Client: Which surface does this nanobody cover on my target, a bacterial DUF6883 domain-containing protein?

The target sequence is: MILPRSAEAVIDLTKLCDYCLNSEHPRGKHKARVFESSIGMTADHAEELSALILDGIRLGECYAGVEDMYGIRYFVDFTLHFREAAAEIRTAWIVRKSEGFPRLTTCYLK

The starting nanobody is: QVQLVESGGGLVQSGDSLRLSCTASGRTLSINVMGWYRQAPGKRRELVADITNGGSISYADSVKGRFTISRDNTKDTVYLQMNSLKPEDTAVYYCNAYTFEFELDYWGKGTQVTVSS

Predicted structure:
Amino acid sequence: MILPRSAEAVIDLTKLCDYCLNSEHPRGKHKARVFESSIGMTADHAEELSALILDGIRLGECYAGVEDMYGIRYFVDFTLHFREAAAEIRTAWIVRKSEGFPRLTTCYLK
Amino acid sequence: QVQLVESGGGLVQSGDSLRLSCTASGRTLSINVMGWYRQAPGKRRELVADITNGGSISYADSVKGRFTISRDNTKDTVYLQMNSLKPEDTAVYYCNAYTFEFELDYWGKGTQVTVSS
Repeated sequence: MILPRSAEAVIDLTKLCDYCLNSEHPRGKHKARVFESSIGMTADHAEELSALILDGIRLGECYAGVEDMYGIRYFVDFTLHFREAAAEIRTAWIVRKSEGFPRLTTCYLK
Repeated sequence: QVQLVESGGGLVQSGDSLRLSCTASGRTLSINVMGWYRQAPGKRRELVADITNGGSISYADSVKGRFTISRDNTKDTVYLQMNSLKPEDTAVYYCNAYTFEFELDYWGKGTQVTVSS
């Protein structure tokens, strides 16, 4: 399936630069280490990663996750290309009842 | 749910070697990071070494050159080879696994390593 309302998906850049790509974050450091070691991507590339994710989710395979009182969660996996490298990325999304559009919750290289 | 089973602890003399192992089991698709932490009495639990599923390794400064971490992804098993042991290495050693899918650390029950004189 395709991520519902993928054209309206939202990424908070601080989720990327302060968490997923932040090698000093107590919980995000492992994700950041894999981004750097696999494809050379660091916190300085947060805006580029955001653009790559927003493009990749248009065609990526979407899997429905868990529905709860706050909304529905989805995963979208695709091949991320950066410079001369490529890796499989998982992106996680929530569509909150109060919002209706997908909001990025996390991402990491598989 | 991930379950971790540790082995290899014991009582040894200064300068001896020990090899710890830890095997992960349960309903997991992927374990992204496995590693070892230790806790001595009255101290915080501290990272000793970890290794990603892709082979990226970190060591605490206090163990570099003496300890070697390795991982067998086909068995979901992490090893810690501890050479040139010192009394300061005396602690409970805990296996740790972290999965991005669950965003959660999983811990073993710990194994005692005691290095005398």

Consultant: It covers a helical patch rich in basic residues, an adjoining loop and part of the nearby strands. The structures and binding outcomes here are all predictions, with no experimental measurements behind them. Numbering runs sequentially along each chain and follows no antibody scheme. Each candidate carries replacements in the binder and is compared with the parent, the best design so far.

Client: Would Y to I at position 98, with E to D at position 101, make the binder better?

Consultant: Probably not; it looks far worse. In the parent's CDR3, Y98 rests against target H30, while E101 only grazes target R90 and Y108. The candidate cannot be placed reliably on the target. Losing the aromatic ring may be responsible, but the paired replacements leave that open.

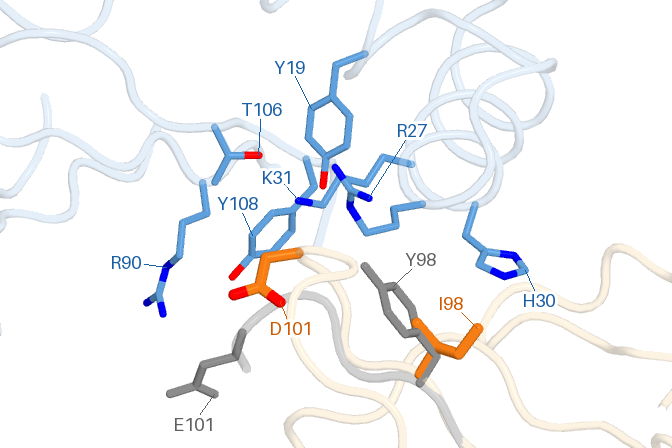
Y to I at position 98 and E to D at position 101 are overlaid on the parent's pose, with old side chains gray, new ones orange and target residues, including H30, R90 and Y108, blue. Only one of the repeated predictions is pictured each time, with dashes for its possible hydrogen bonds; the description keeps to bonds found in a majority of the models.

Client: How does a candidate with D to T at position 50 and S to D at position 56 compare with the parent?

Consultant: It is predicted to bind far more weakly. In CDR2, the parent's D50 forms a salt bridge with target R33, and its S56 brushes target R33 and S37. Threonine cannot keep that charge pairing, and a carboxylate at position 56 apparently does not compensate. No dependable binding geometry emerges.

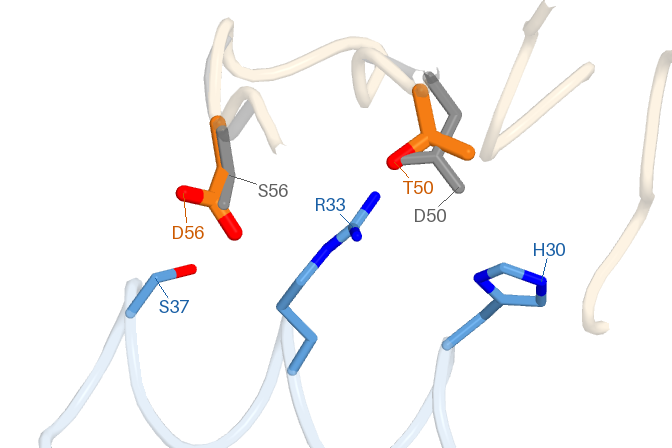
D to T at position 50 and S to D at position 56 are overlaid on the parent's pose near target H30, R33 and S37.

Client: Would F to W at position 100 improve our hit?

Consultant: Yes, it is a predicted improvement and becomes the parent. In CDR3, F100 lies against target H30, K31, V34 and Y108, and the larger W100 keeps all but V34. The binder also shifts: its D50 leaves target R33 for a salt bridge with target K29 and a hydrogen bond to target H30, and its Y37 gains a hydrogen bond to target R27. The benefit may come from this rearrangement as much as from the broader ring.

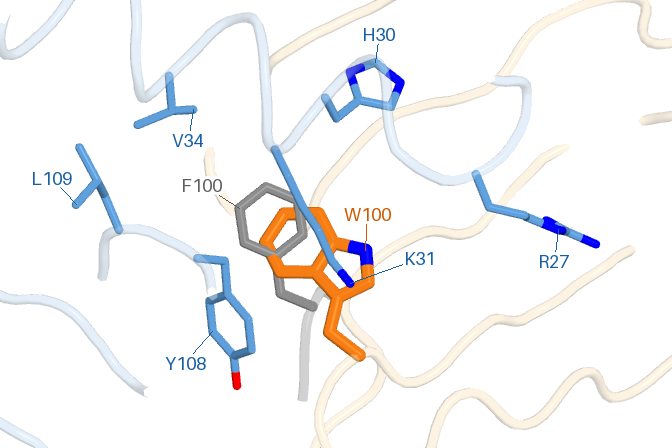
F to W at position 100 is shown with target H30, K31, V34 and Y108.

Client: If Y to G at position 98 were the only difference from this parent, would binding stay the same?

Consultant: No, it is expected to fall sharply. In the shifted pose, binder Y98 hydrogen-bonds to target Y19 and leans on target R27. Glycine removes the side chain and loosens the backbone, either of which could explain why the candidate has no convincing fit.

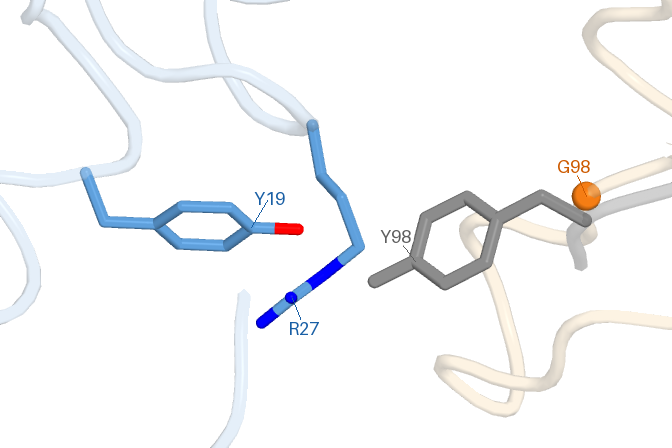
Y to G at position 98 is shown with target Y19 and R27.

Client: My supervisor asks whether S to G at position 58 gives a better binder.

Consultant: No, the predictions put it on par with the parent, which stays. Binder S58 in CDR2 hydrogen-bonds to target K29, whereas G58 only skims target H30. That bond seems dispensable, perhaps because binder D50 already pairs with the same lysine.

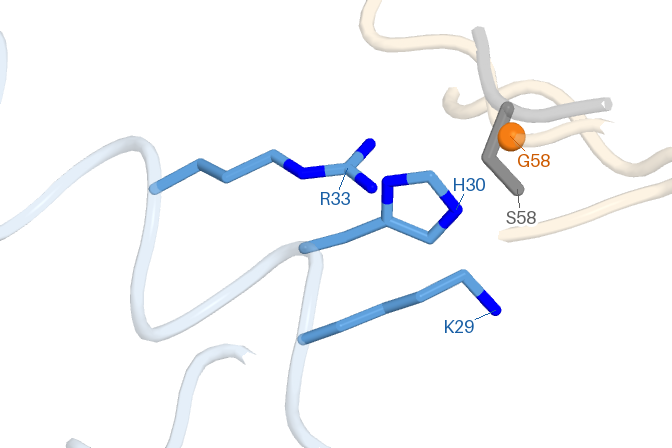
S to G at position 58 is shown with target K29, H30 and R33.

Client: Would T to H at position 52 make the binder better?

Consultant: Probably, yes, and this replacement is carried forward. Both the old and new CDR2 side chains sit against target H30. A flat imidazole may fit the target's ring better than a small, branched threonine, although the unchanged partner does not itself explain the gain.

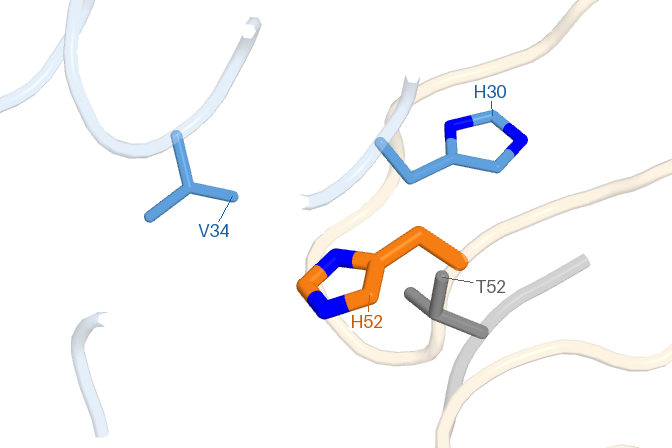
T to H at position 52 is shown with target H30 and V34.

Client: How does binding compare after S to N at position 56 and Y to S at position 98?

Consultant: It is predicted to be much weaker. The parent's S56 now hydrogen-bonds to target H30, and its Y98 lies against target R27, but the candidate has no trustworthy placement. Losing the ring could be enough, as glycine at position 98 suggests, so the asparagine's own effect is unknown.

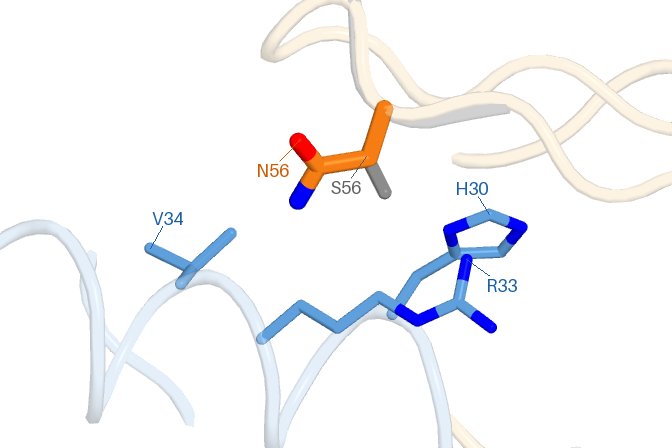
S to N at position 56 is overlaid on the parent's pose near target H30, R33 and V34.

Client: Would switching to the candidate with I to V at position 57 improve our hit?

Consultant: No, it looks like a lateral change, so the parent stays. This CDR2 residue hydrogen-bonds to target R33 through its backbone, which the slightly smaller valine does too.

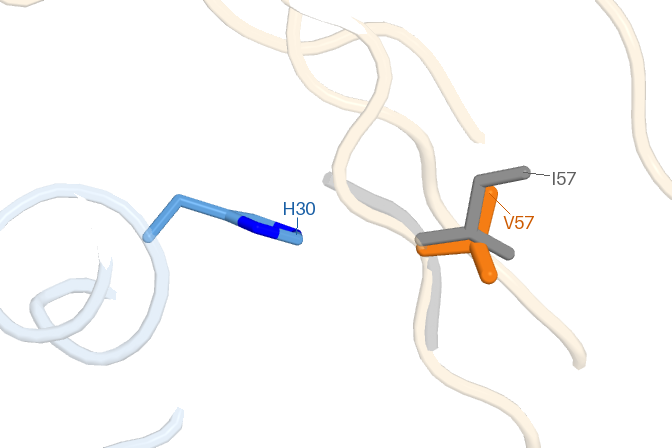
I to V at position 57 is shown with target H30.

Client: With S to P at position 56 as the only difference, would binding remain the same?

Consultant: No, the predicted decrease is large. Binder S56 hydrogen-bonds to target H30, while P56 hardly reaches it. Proline lacks the hydroxyl and restricts the backbone, so both the lost bond and strain in CDR2 are plausible causes.

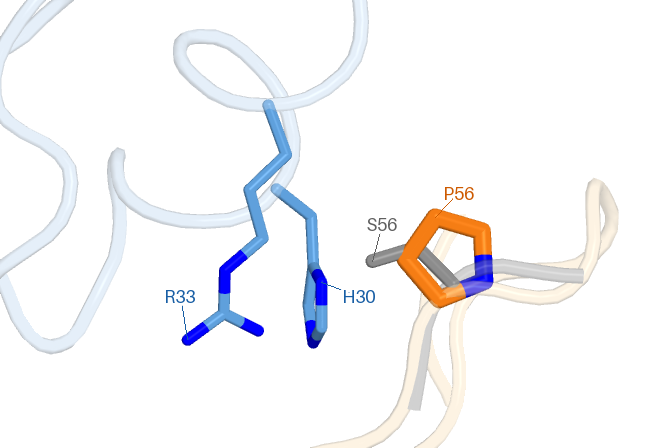
S to P at position 56 is shown with target H30 and R33.

Client: I need to check I to F at position 57 for my supervisor. Is it better than the parent?

Consultant: No, they are computed to be on par, and isoleucine stays. The backbone hydrogen bond to target R33 persists. Since both valine and phenylalanine are tolerated, side-chain size seems to matter little here.

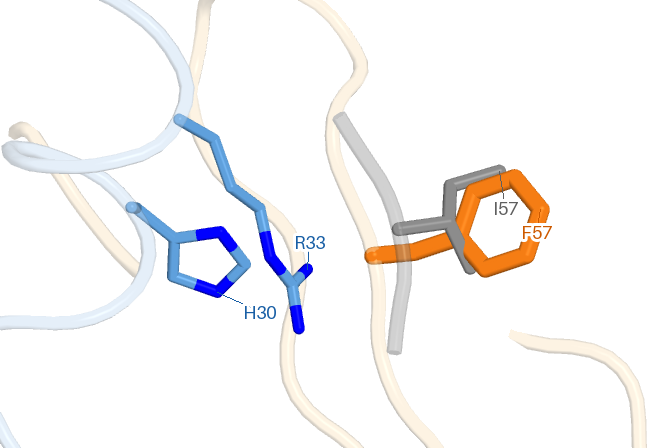
I to F at position 57 is shown with target H30 and R33.

Client: Would S to G at position 58, together with F to W at position 102, make the binder better?

Consultant: Probably not; it looks unchanged, and neither is kept. Binder G58 again gives up the hydrogen bond to target K29. In CDR3, F102 covers target V66 and F75, whereas W102 spreads over target G65, R73, Y74 and F75. Binder E101 gains a backbone hydrogen bond to target Y108, but binder E103 loses its hold on target Y19. The gains and losses may cancel.

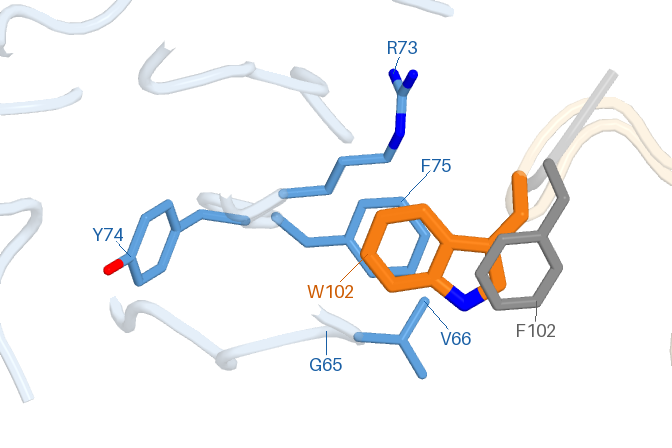
F to W at position 102 is shown with target G65, V66, R73, Y74 and F75.

Client: Describe binding with D to Y at position 50 and Y to W at position 98.

Consultant: It is modelled as far weaker than the parent's. There, binder D50 pairs with target K29 and hydrogen-bonds to target H30, while binder Y98 meets target R27. The candidate loses a charge, adds bulk at both sites and finds no clear docking position. The effects of the two replacements cannot be separated.

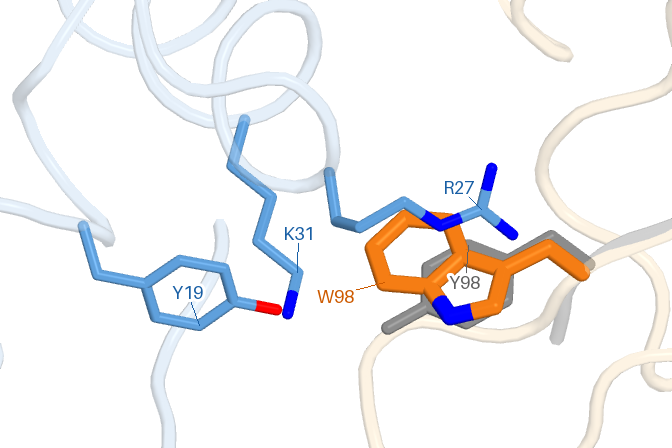
Y to W at position 98 is overlaid on the parent's pose near target Y19, R27 and K31.

Client: Would adopting F to P at position 102 improve our hit?

Consultant: No, it is a predicted setback. Binder F102 covers the hydrophobic target residues V66 and F75, while proline makes no lasting contact. Binder E101 picks up target A92 but loses its salt bridge to target R90. The hydrogen bonds from binder Y37 to target R27 and binder E103 to target T106 also go, suggesting a disturbance beyond the missing ring.

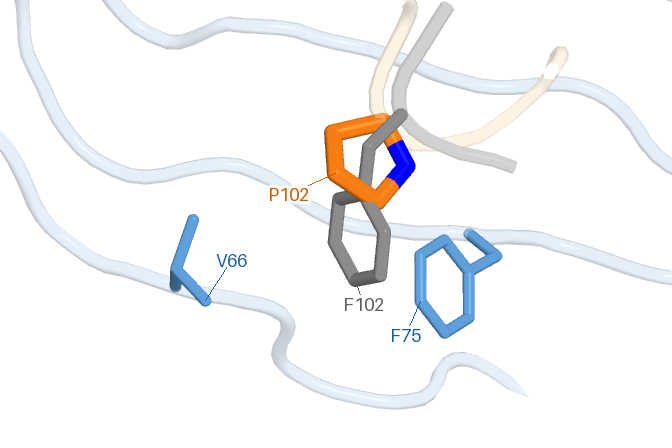
F to P at position 102 is shown with target V66 and F75.

Client: If D to L at position 50 were the sole replacement, would binding hold steady?

Consultant: No, it is expected to drop steeply, with no credible bound arrangement. Leucine is roughly aspartate's size but can form neither the salt bridge to target K29 nor the hydrogen bond to target H30. That points to the carboxylate as the important feature.

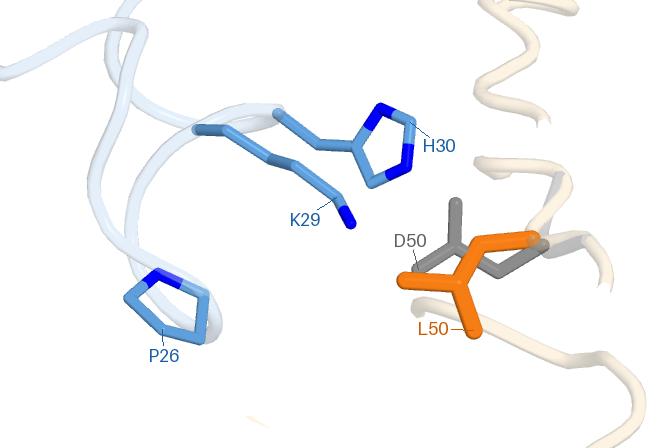
D to L at position 50 is overlaid on the parent's pose near target P26, K29 and H30.

Client: My supervisor also asks about E to L at position 101. Is that a better binder?

Consultant: No, predicted binding is about equal, so the parent stays. Binder E101 touches target F75 and forms a salt bridge with target R90, and leucine nestles against both without the charge. Binder S58 gains packing against target K29, while binder E103 loses its hydrogen bond to target T106. Nonpolar contact may stand in for the salt bridge here.

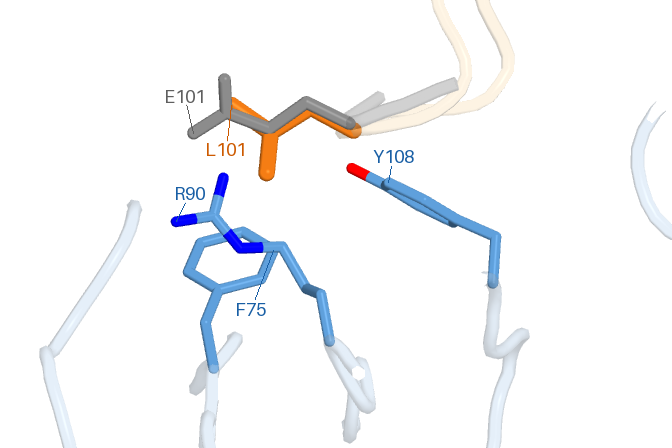
E to L at position 101 is shown with target F75, R90 and Y108.

Client: Would Y to K at position 98 make the binder better?

Consultant: Probably not; it looks far worse, and its placement is uncertain. The parent's ring lies against target R27. Lysine removes that flat surface and would bring a positive charge near the arginine, a likely source of repulsion.

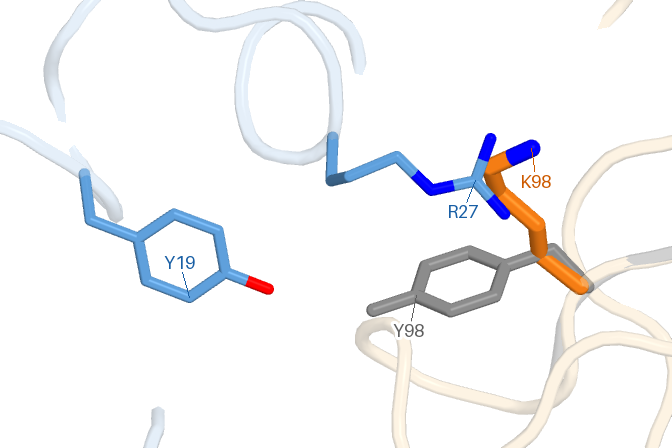
Y to K at position 98 is overlaid on the parent's pose near target Y19 and R27.

Client: How does the opposite charge, Y to D at position 98, compare with the parent?

Consultant: It is predicted to bind far more weakly too, with no well-defined complex. Aspartate could in principle pair with target R27, but it is short and cannot reproduce the ring's packing. With both charges faring badly, shape seems to matter more here than charge.

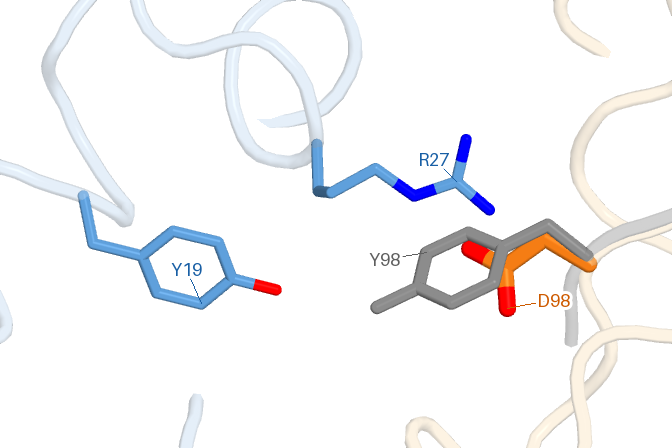
Y to D at position 98 is overlaid on the parent's pose near target Y19 and R27.

Client: Would Y to F at position 98, plus D to Q at position 105, improve our hit?

Consultant: Yes, it is a predicted improvement, and both are carried forward. Binder F98 keeps the ring against target R27. Also in CDR3, D105 forms a salt bridge with that arginine, which Q105 only brushes, and binder Y37 loses its hydrogen bond to it. These contacts do not explain the gain, and neither replacement can take the credit alone.

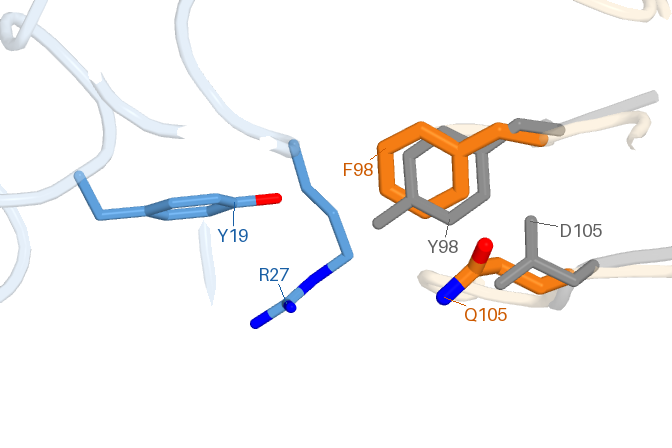
Y to F at position 98 and D to Q at position 105 are shown with target Y19 and R27.

Client: If G to D at position 54 were the only difference from this parent, would binding remain the same?

Consultant: No, it is expected to decrease, so glycine stays. Binder G54 in CDR2 has no stable target contact, while D54 forms a salt bridge with target R33. Binder S56 now leans on that arginine but loses its hydrogen bond to target H30. Binder D50 also stops packing against that histidine, and binder I57 loses its backbone bond to target R33. The new bridge seems to cost more than it brings.

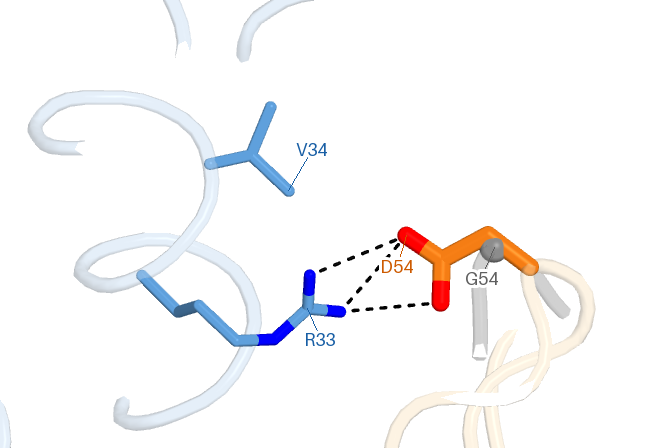
G to D at position 54 is shown with target R33 and V34.

Client: Which design comes out best overall?

Consultant: The one combining T to H at position 52, Y to F at position 98, F to W at position 100 and D to Q at position 105. It is predicted to bind far better than the starting nanobody, with a confidently modelled interface.

Its sequence is: QVQLVESGGGLVQSGDSLRLSCTASGRTLSINVMGWYRQAPGKRRELVADIHNGGSISYADSVKGRFTISRDNTKDTVYLQMNSLKPEDTAVYYCNAFTWEFELQYWGKGTQVTVSS

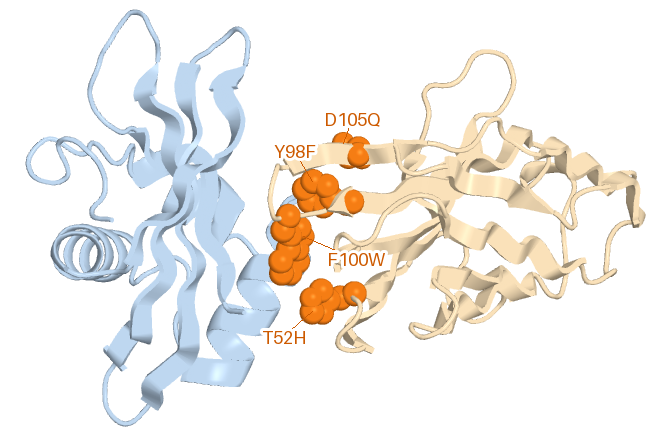
The whole final complex is shown with the target pale blue, the binder pale orange and the side chains that differ from the start as orange spheres.

Client: What does this target want from a binder?

Consultant: The predictions favor surrounding target H30 with binder V33, D50, H52, S56 and W100. That means a carboxylate at position 50 to pair with target K29, histidine at 52, a small hydrogen-bonding residue at 56 and tryptophan at 100, which also reaches target K31 and Y108. Position 98 does best with a phenylalanine or tyrosine ring against target R27, and position 102 with an aromatic ring against target F75. Binder E103 links target Y19, K31 and T106, though no candidate tests it.

Binder positions 57, 58 and 101 appear more forgiving. The predictions argue against small or charged residues at 98, losing the acid at 50, proline at 56 or 102, and aspartate at 54, where an added salt bridge comes at the expense of contacts around target H30 and R33.